Designing a nanobody against a Paenibacillus HicB antitoxin

The target is a HicB family antitoxin from a type II toxin-antitoxin system of Paenibacillus, and the binder is a nanobody. Every structure and binding verdict here comes from computation rather than experiment.

Target sequence: MQKDIEYYMSLNYTYRFQYVTNDPNYPQGYYFGSFEELDGCHTDAPTVEQLLTDLEEVKRDWLETKLEMGFPVPEPKR

Starting nanobody: QVQLVESGGGSVQAGGSLRLSCAASGVPVSAYQMGWFRQAPGKQREFVAAIFGRGGFTYYADSVKGRFTITRDNAKNTMYLQMDSLKPEDTAVYYCNALVRDDYGDKTDYWGQGTQVTVSS

Numbering runs sequentially along each chain, with no antibody scheme applied.

In the starting design, the binder's Q33, F37, F47, A50, F52, N97 and L99 gather around the target's loop residue Y26. From CDR2, F52 also lies against target Y30 and D44, while R54 reaches an acidic helix. From CDR3, R101 rests on the target's strands and D103 sits beside its D39 loop. Each candidate is built on the best design so far, called the template, and compared with it.

1. If the binder takes on G35→V + D103→G, its engagement with the target will likely be impaired. No reliable pose emerges. In the template, G35 of CDR1 only grazes target Y26, and D103 hydrogen-bonds to target S34 and G40. Valine may crowd the first site, or glycine may loosen CDR3.

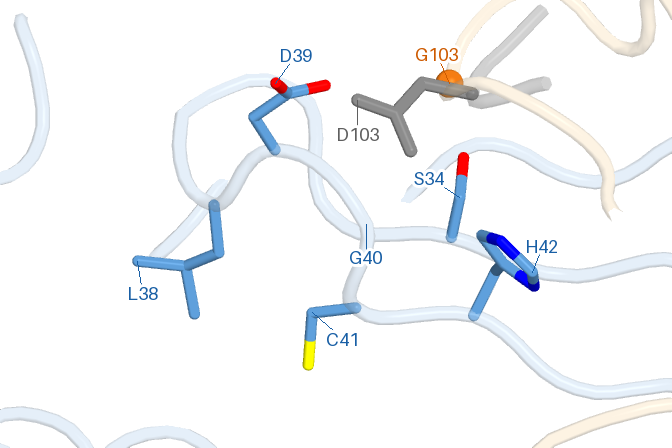
D103→G near target S34, D39 and G40, with the old side chain gray, the new one orange and target residues blue. These views use one predicted model apiece and draw its polar contacts as dashes; a bond that most other predictions lack is treated as absent in the text.

2. Judged against the template, Q33→P + F52→L confers diminished predicted binding. The candidate has no trustworthy placement. Both original residues lie against target Y26 and Y30, so the pair disturbs one aromatic patch twice: proline cannot make glutamine's hydrogen bond to Y30, and leucine lacks phenylalanine's flat face.

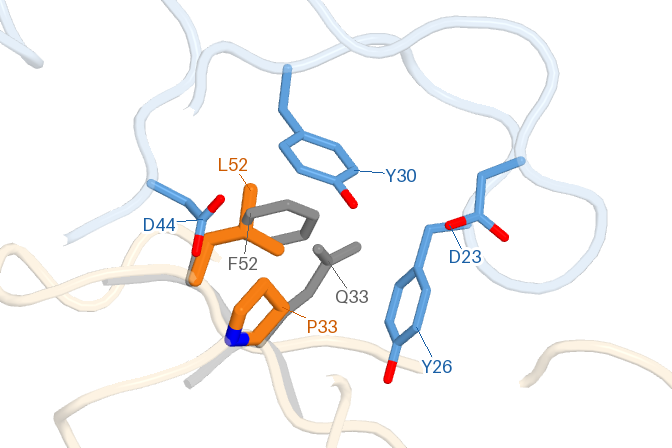
Q33→P and F52→L near target Y26, Y30 and D44.

3. With R54→N + R101→M, the binder is expected to underperform the template. Its position becomes uncertain. R54 normally forms salt bridges with target E57 and D61, while R101 covers target V20, Y30 and F32. Removing two positive charges facing an acidic target may be costly, though neither replacement can be singled out.

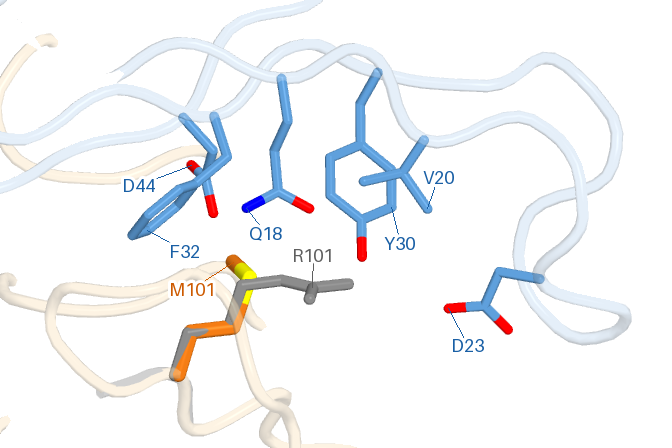
R101→M near target V20, Y30, F32 and D44.

4. For the N97→F + D103→H variant, binding probably deteriorates. The model finds no convincing pose. Phenylalanine gives up N97's hydrogen bond to target Y26 and adds bulk there. Histidine removes a negative charge beside target D39, but any benefit is hidden in this pairing.

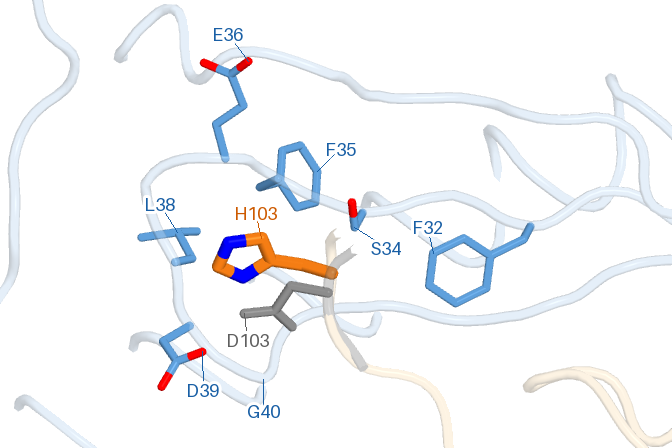
D103→H near target S34, D39 and G40.

5. F52→L + Y59→F: a worse binder, by prediction. Again the pose is unresolved. Within CDR2, the pair removes the ring lying on target Y26 and Y30 and the hydroxyl available to the backbone of target G29. Either loss could matter.

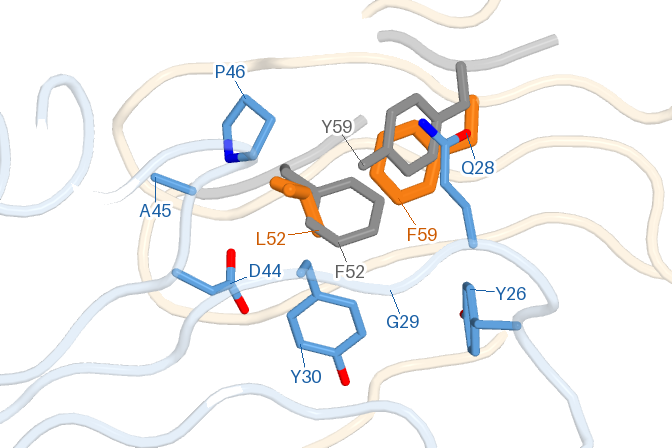
F52→L and Y59→F near target Y26, G29, Y30 and D44.

6. Predicted affinity after G55→L + D103→Y stands far above that of the template. G55 merely brushes the target's helix, whereas L55 settles against its T53, D54 and E57 and makes a backbone hydrogen bond to D54. Y103 rests on target D39 and G40, giving up aspartate's hydrogen bonds but also its charge repulsion. Nearby, the binder's R54 gains a backbone bond to target D54 and loses its salt bridge to E57. Fuller helix coverage and reduced repulsion may both contribute. This candidate becomes the template.

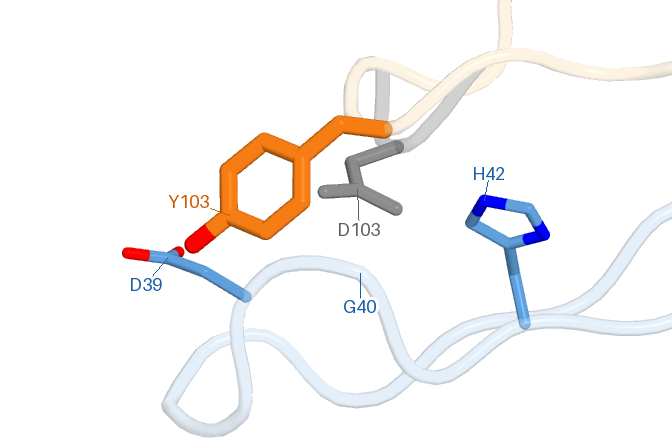
D103→Y near target D39, G40 and H42, with the old binder laid onto the new pose.

7. If the binder takes on Q33→I, its engagement will likely be enhanced. In the current template, this CDR1 glutamine hydrogen-bonds to target Y26. Isoleucine drops that bond, stays against Y26 and Y30, and also reaches target D44. A branched hydrocarbon seems to fit well beside the two rings. I33 is carried forward.

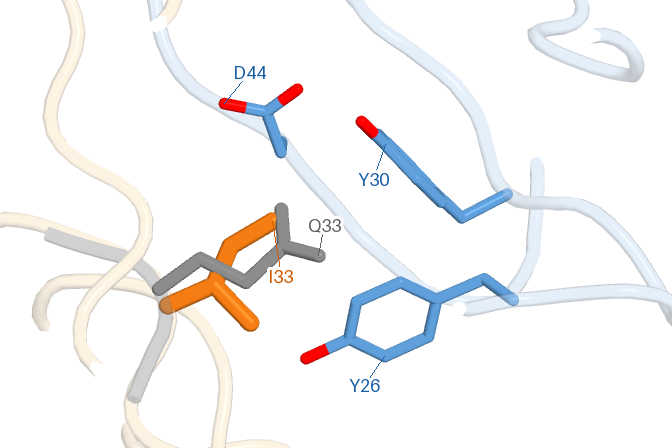
Q33→I near target Y26, Y30 and D44.

8. Against the template, L99→K confers greatly diminished binding in the model. This CDR3 leucine has only glancing contact with target D23, Y26 and Y30. Lysine adds a salt bridge to D23 and leans on Y26, so the contacts do not explain the drop. One possibility is the cost of partly burying a charge.

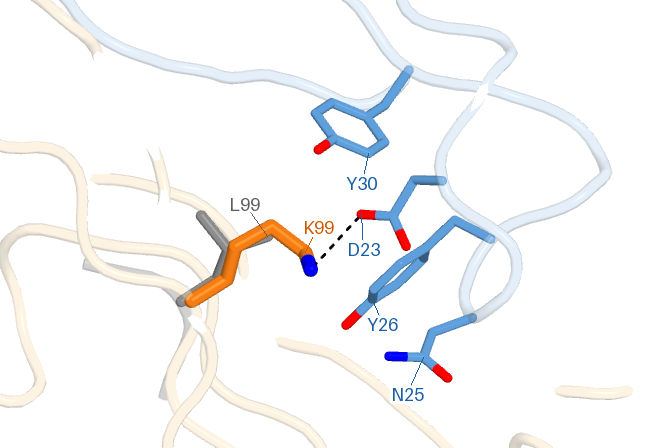
L99→K near target D23, Y26 and Y30.

9. Given L99→K + T108→D, the binder is predicted to underperform the template. K99 again pairs with target D23, now touching both Y26 and Y30, and the binder's Y59 loses its bond to target G29. Position 108 makes no lasting target contact with either side chain. The penalty is smaller than for lysine alone, perhaps because aspartate balances the charge within CDR3.

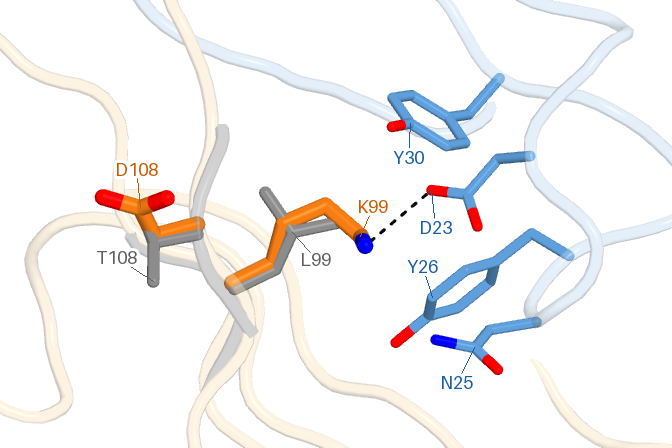
L99→K and T108→D near target D23, Y26 and Y30.

10. For the R54→H + F57→Q variant, binding probably weakens. H54 still touches target E57 and V58 but loses the salt bridge to D61. Q57 gains a hydrogen bond to target D54 but no longer covers T53. The backbone bonds from binder positions 54 and 55 to D54 both disappear, suggesting that CDR2 sits less snugly on the helix.

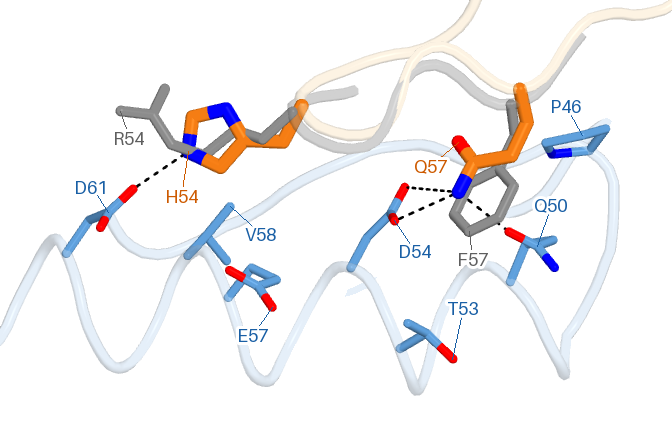
R54→H and F57→Q near target P46, T53, D54, E57 and D61.

11. R54→Y + L99→Q: essentially no change in predicted binding. Y54 forfeits the salt bridge to target D61 but keeps the backbone bond to D54 and lies along E57, V58 and D61. Q99 hydrogen-bonds to target D23, while the binder's Y59 loses contact with G29 and P46. The salt bridge looks dispensable, although gains and losses could be cancelling. The template stays.

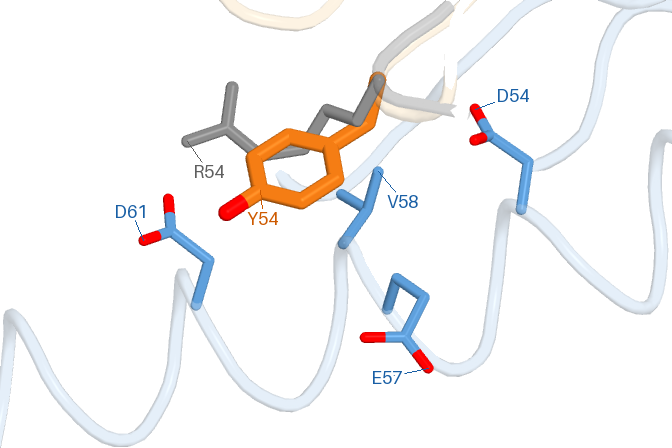
R54→Y near target D54, E57, V58 and D61.

12. Computed affinity after R54→L + Y59→V stands above that of the template. L54 keeps the backbone bond to target D54 and the contacts with E57 and V58, letting go of D61. V59 retains only target P46, leaving Q28 and G29. Compact nonpolar side chains may suit V58 and P46, but the credit cannot be divided. Both replacements enter the template.

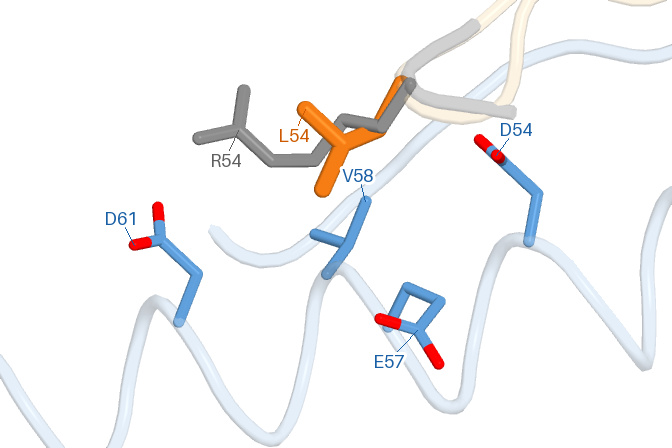
R54→L near target D54, E57, V58 and D61.

13. If the binder takes on F52→Y + G53→A, its engagement will likely be severely impaired. Y52 keeps target Y30, D44, A45 and P46 but loses Y26, as does the binder's A50. A53, like glycine, hardly meets the target, yet neighbouring L55 loses its backbone bond to target D54. The added hydroxyl or methyl may push a closely fitted CDR2 out of place.

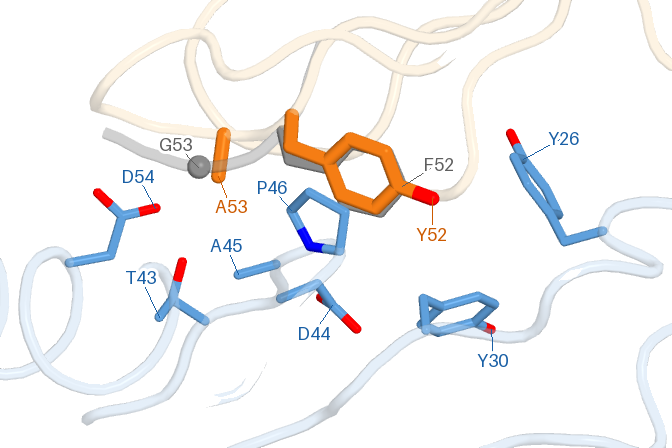
F52→Y and G53→A near target Y26, Y30, D44 and D54.

14. Judged against the template, I33→N confers no appreciable change in modelled binding. Asparagine trades contact with target Y26 and Y30 for a hydrogen bond to D44. The binder's L99 now lies against Y30, while K107 loses its bond to that residue. Position 33 apparently accepts either a nonpolar fit or a short polar link. I33 remains.

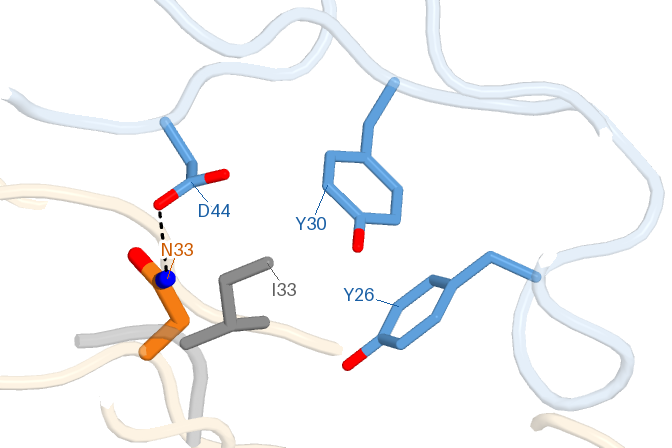
I33→N near target Y26, Y30 and D44.

15. With F52→I + L54→R, the binder is expected to underperform the template badly. I52 keeps target D44, A45 and P46 but reaches neither Y26 nor Y30. R54 restores the salt bridge to target D61. Since arginine serves in earlier templates, the missing ring at 52 is the likelier cause.

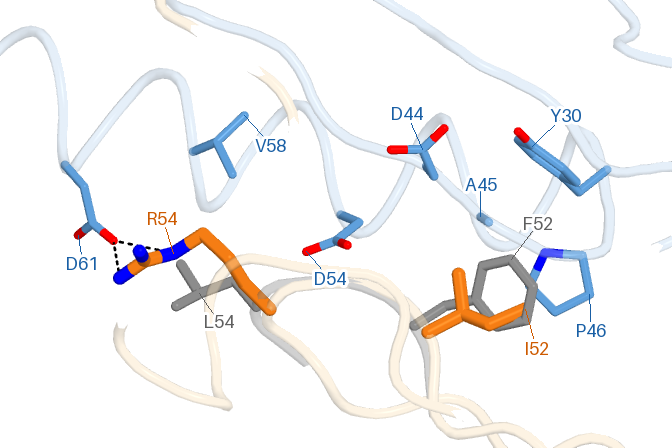
F52→I and L54→R near target Y30, D44, V58 and D61.

16. For the L54→R + L99→A variant, binding probably persists about unchanged. R54 pairs with target D61 and keeps the backbone bond to D54, while A99 makes no sustained contact. This suggests that leucine is essential at neither position, and it strengthens the case against I52 in the previous candidate. The template is kept.

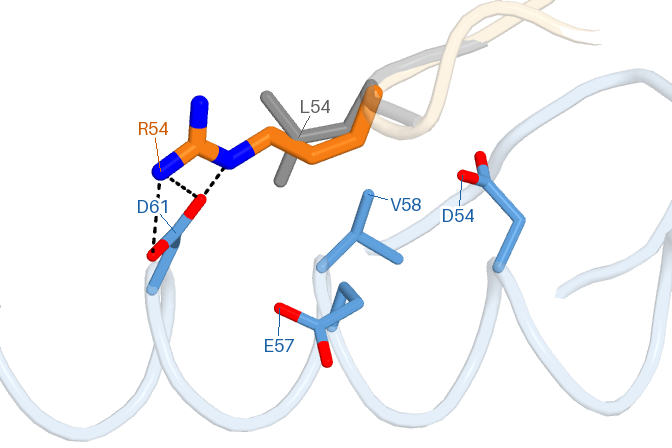
L54→R near target D54, E57, V58 and D61.

17. F52→L + L55→G: a much worse binder, as modelled. Of phenylalanine's contacts, L52 retains only target P46. G55 gives up the packing on the helix and the backbone bond to target D54, and the binder's F57 and V59 lose contacts too. CDR2 seems to loosen from both the aromatic patch and the helix.

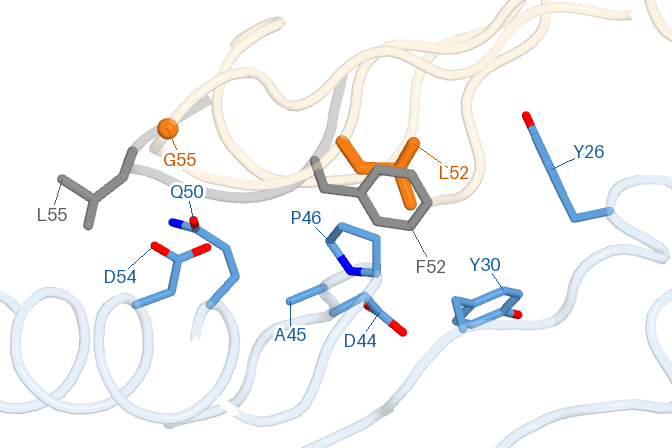
F52→L and L55→G near target Y26, Y30, P46 and D54.

18. Predicted affinity after L55→D stands far below that of the template. No dependable pose is found. Leucine lies against target T53, D54 and E57, so aspartate would replace a nonpolar contact with a negative charge beside two others. Repulsion is a plausible cause.

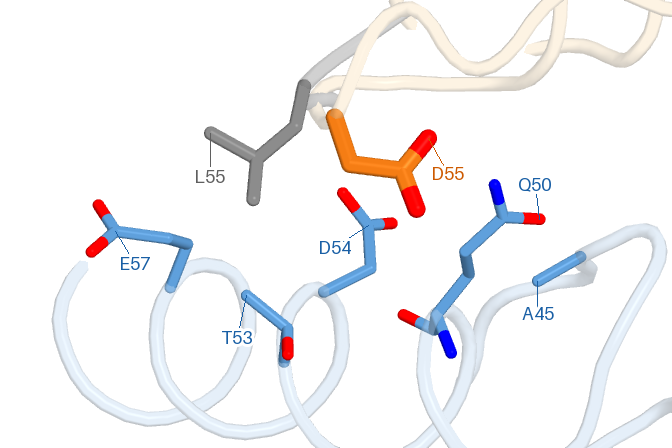
L55→D near target T53, D54 and E57, with the variant laid onto the earlier design's pose.

19. If the binder takes on F52→L, its engagement will likely be greatly impaired. This replacement alone leaves the model unable to place the binder with confidence. Phenylalanine spans target Y26, Y30, D44, A45 and P46, and leucine presumably cannot fill that space. It may also account for much of the loss in candidates 2, 5 and 17.

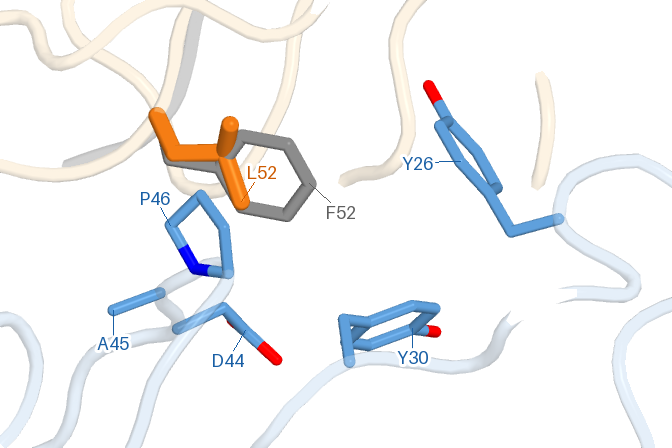
F52→L near target Y26, Y30, D44 and P46, with the variant laid onto the earlier design's pose.

The best design overall is candidate 12, which carries Q33→I + R54→L + G55→L + Y59→V + D103→Y. It has a confidently modelled interface and is predicted to bind far better than the starting design.

Final nanobody: QVQLVESGGGSVQAGGSLRLSCAASGVPVSAYIMGWFRQAPGKQREFVAAIFGLLGFTVYADSVKGRFTITRDNAKNTMYLQMDSLKPEDTAVYYCNALVRDYYGDKTDYWGQGTQVTVSS

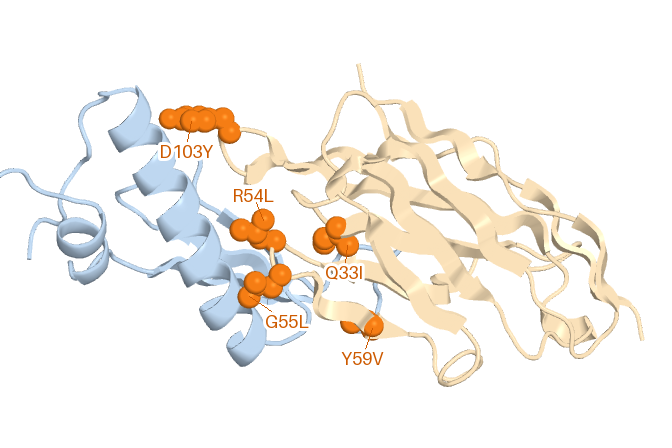
The whole final complex, with the target pale blue, the binder pale orange and side chains that differ from the start as orange spheres.

The predictions favor a binder that covers both the target's Y26/Y30 patch and its acidic helix, mostly with nonpolar side chains. Binder position 52 wants phenylalanine, backed around Y26 by framework F37, F47 and A50. Position 55 favors leucine against the helix, with F57 alongside and backbone bonds from 54 and 55 to target D54. Y103 suits the target's D39 loop, though it is only tested together with L55. In the final model, the binder's R101 and K107 supply salt bridges to target D44 and D23.

Other positions allow more freedom. Isoleucine or asparagine works at 33, valine serves at 59, and leucine, arginine and tyrosine all appear workable at 54 in the combinations tried.

The predictions argue against aliphatic replacements at 52, the enlarged Y52/A53 pair, aspartate at 55 and lysine at 99. On this target, an extra salt bridge does not by itself signal a better design, and preserving the close fit of CDR2 appears to matter more.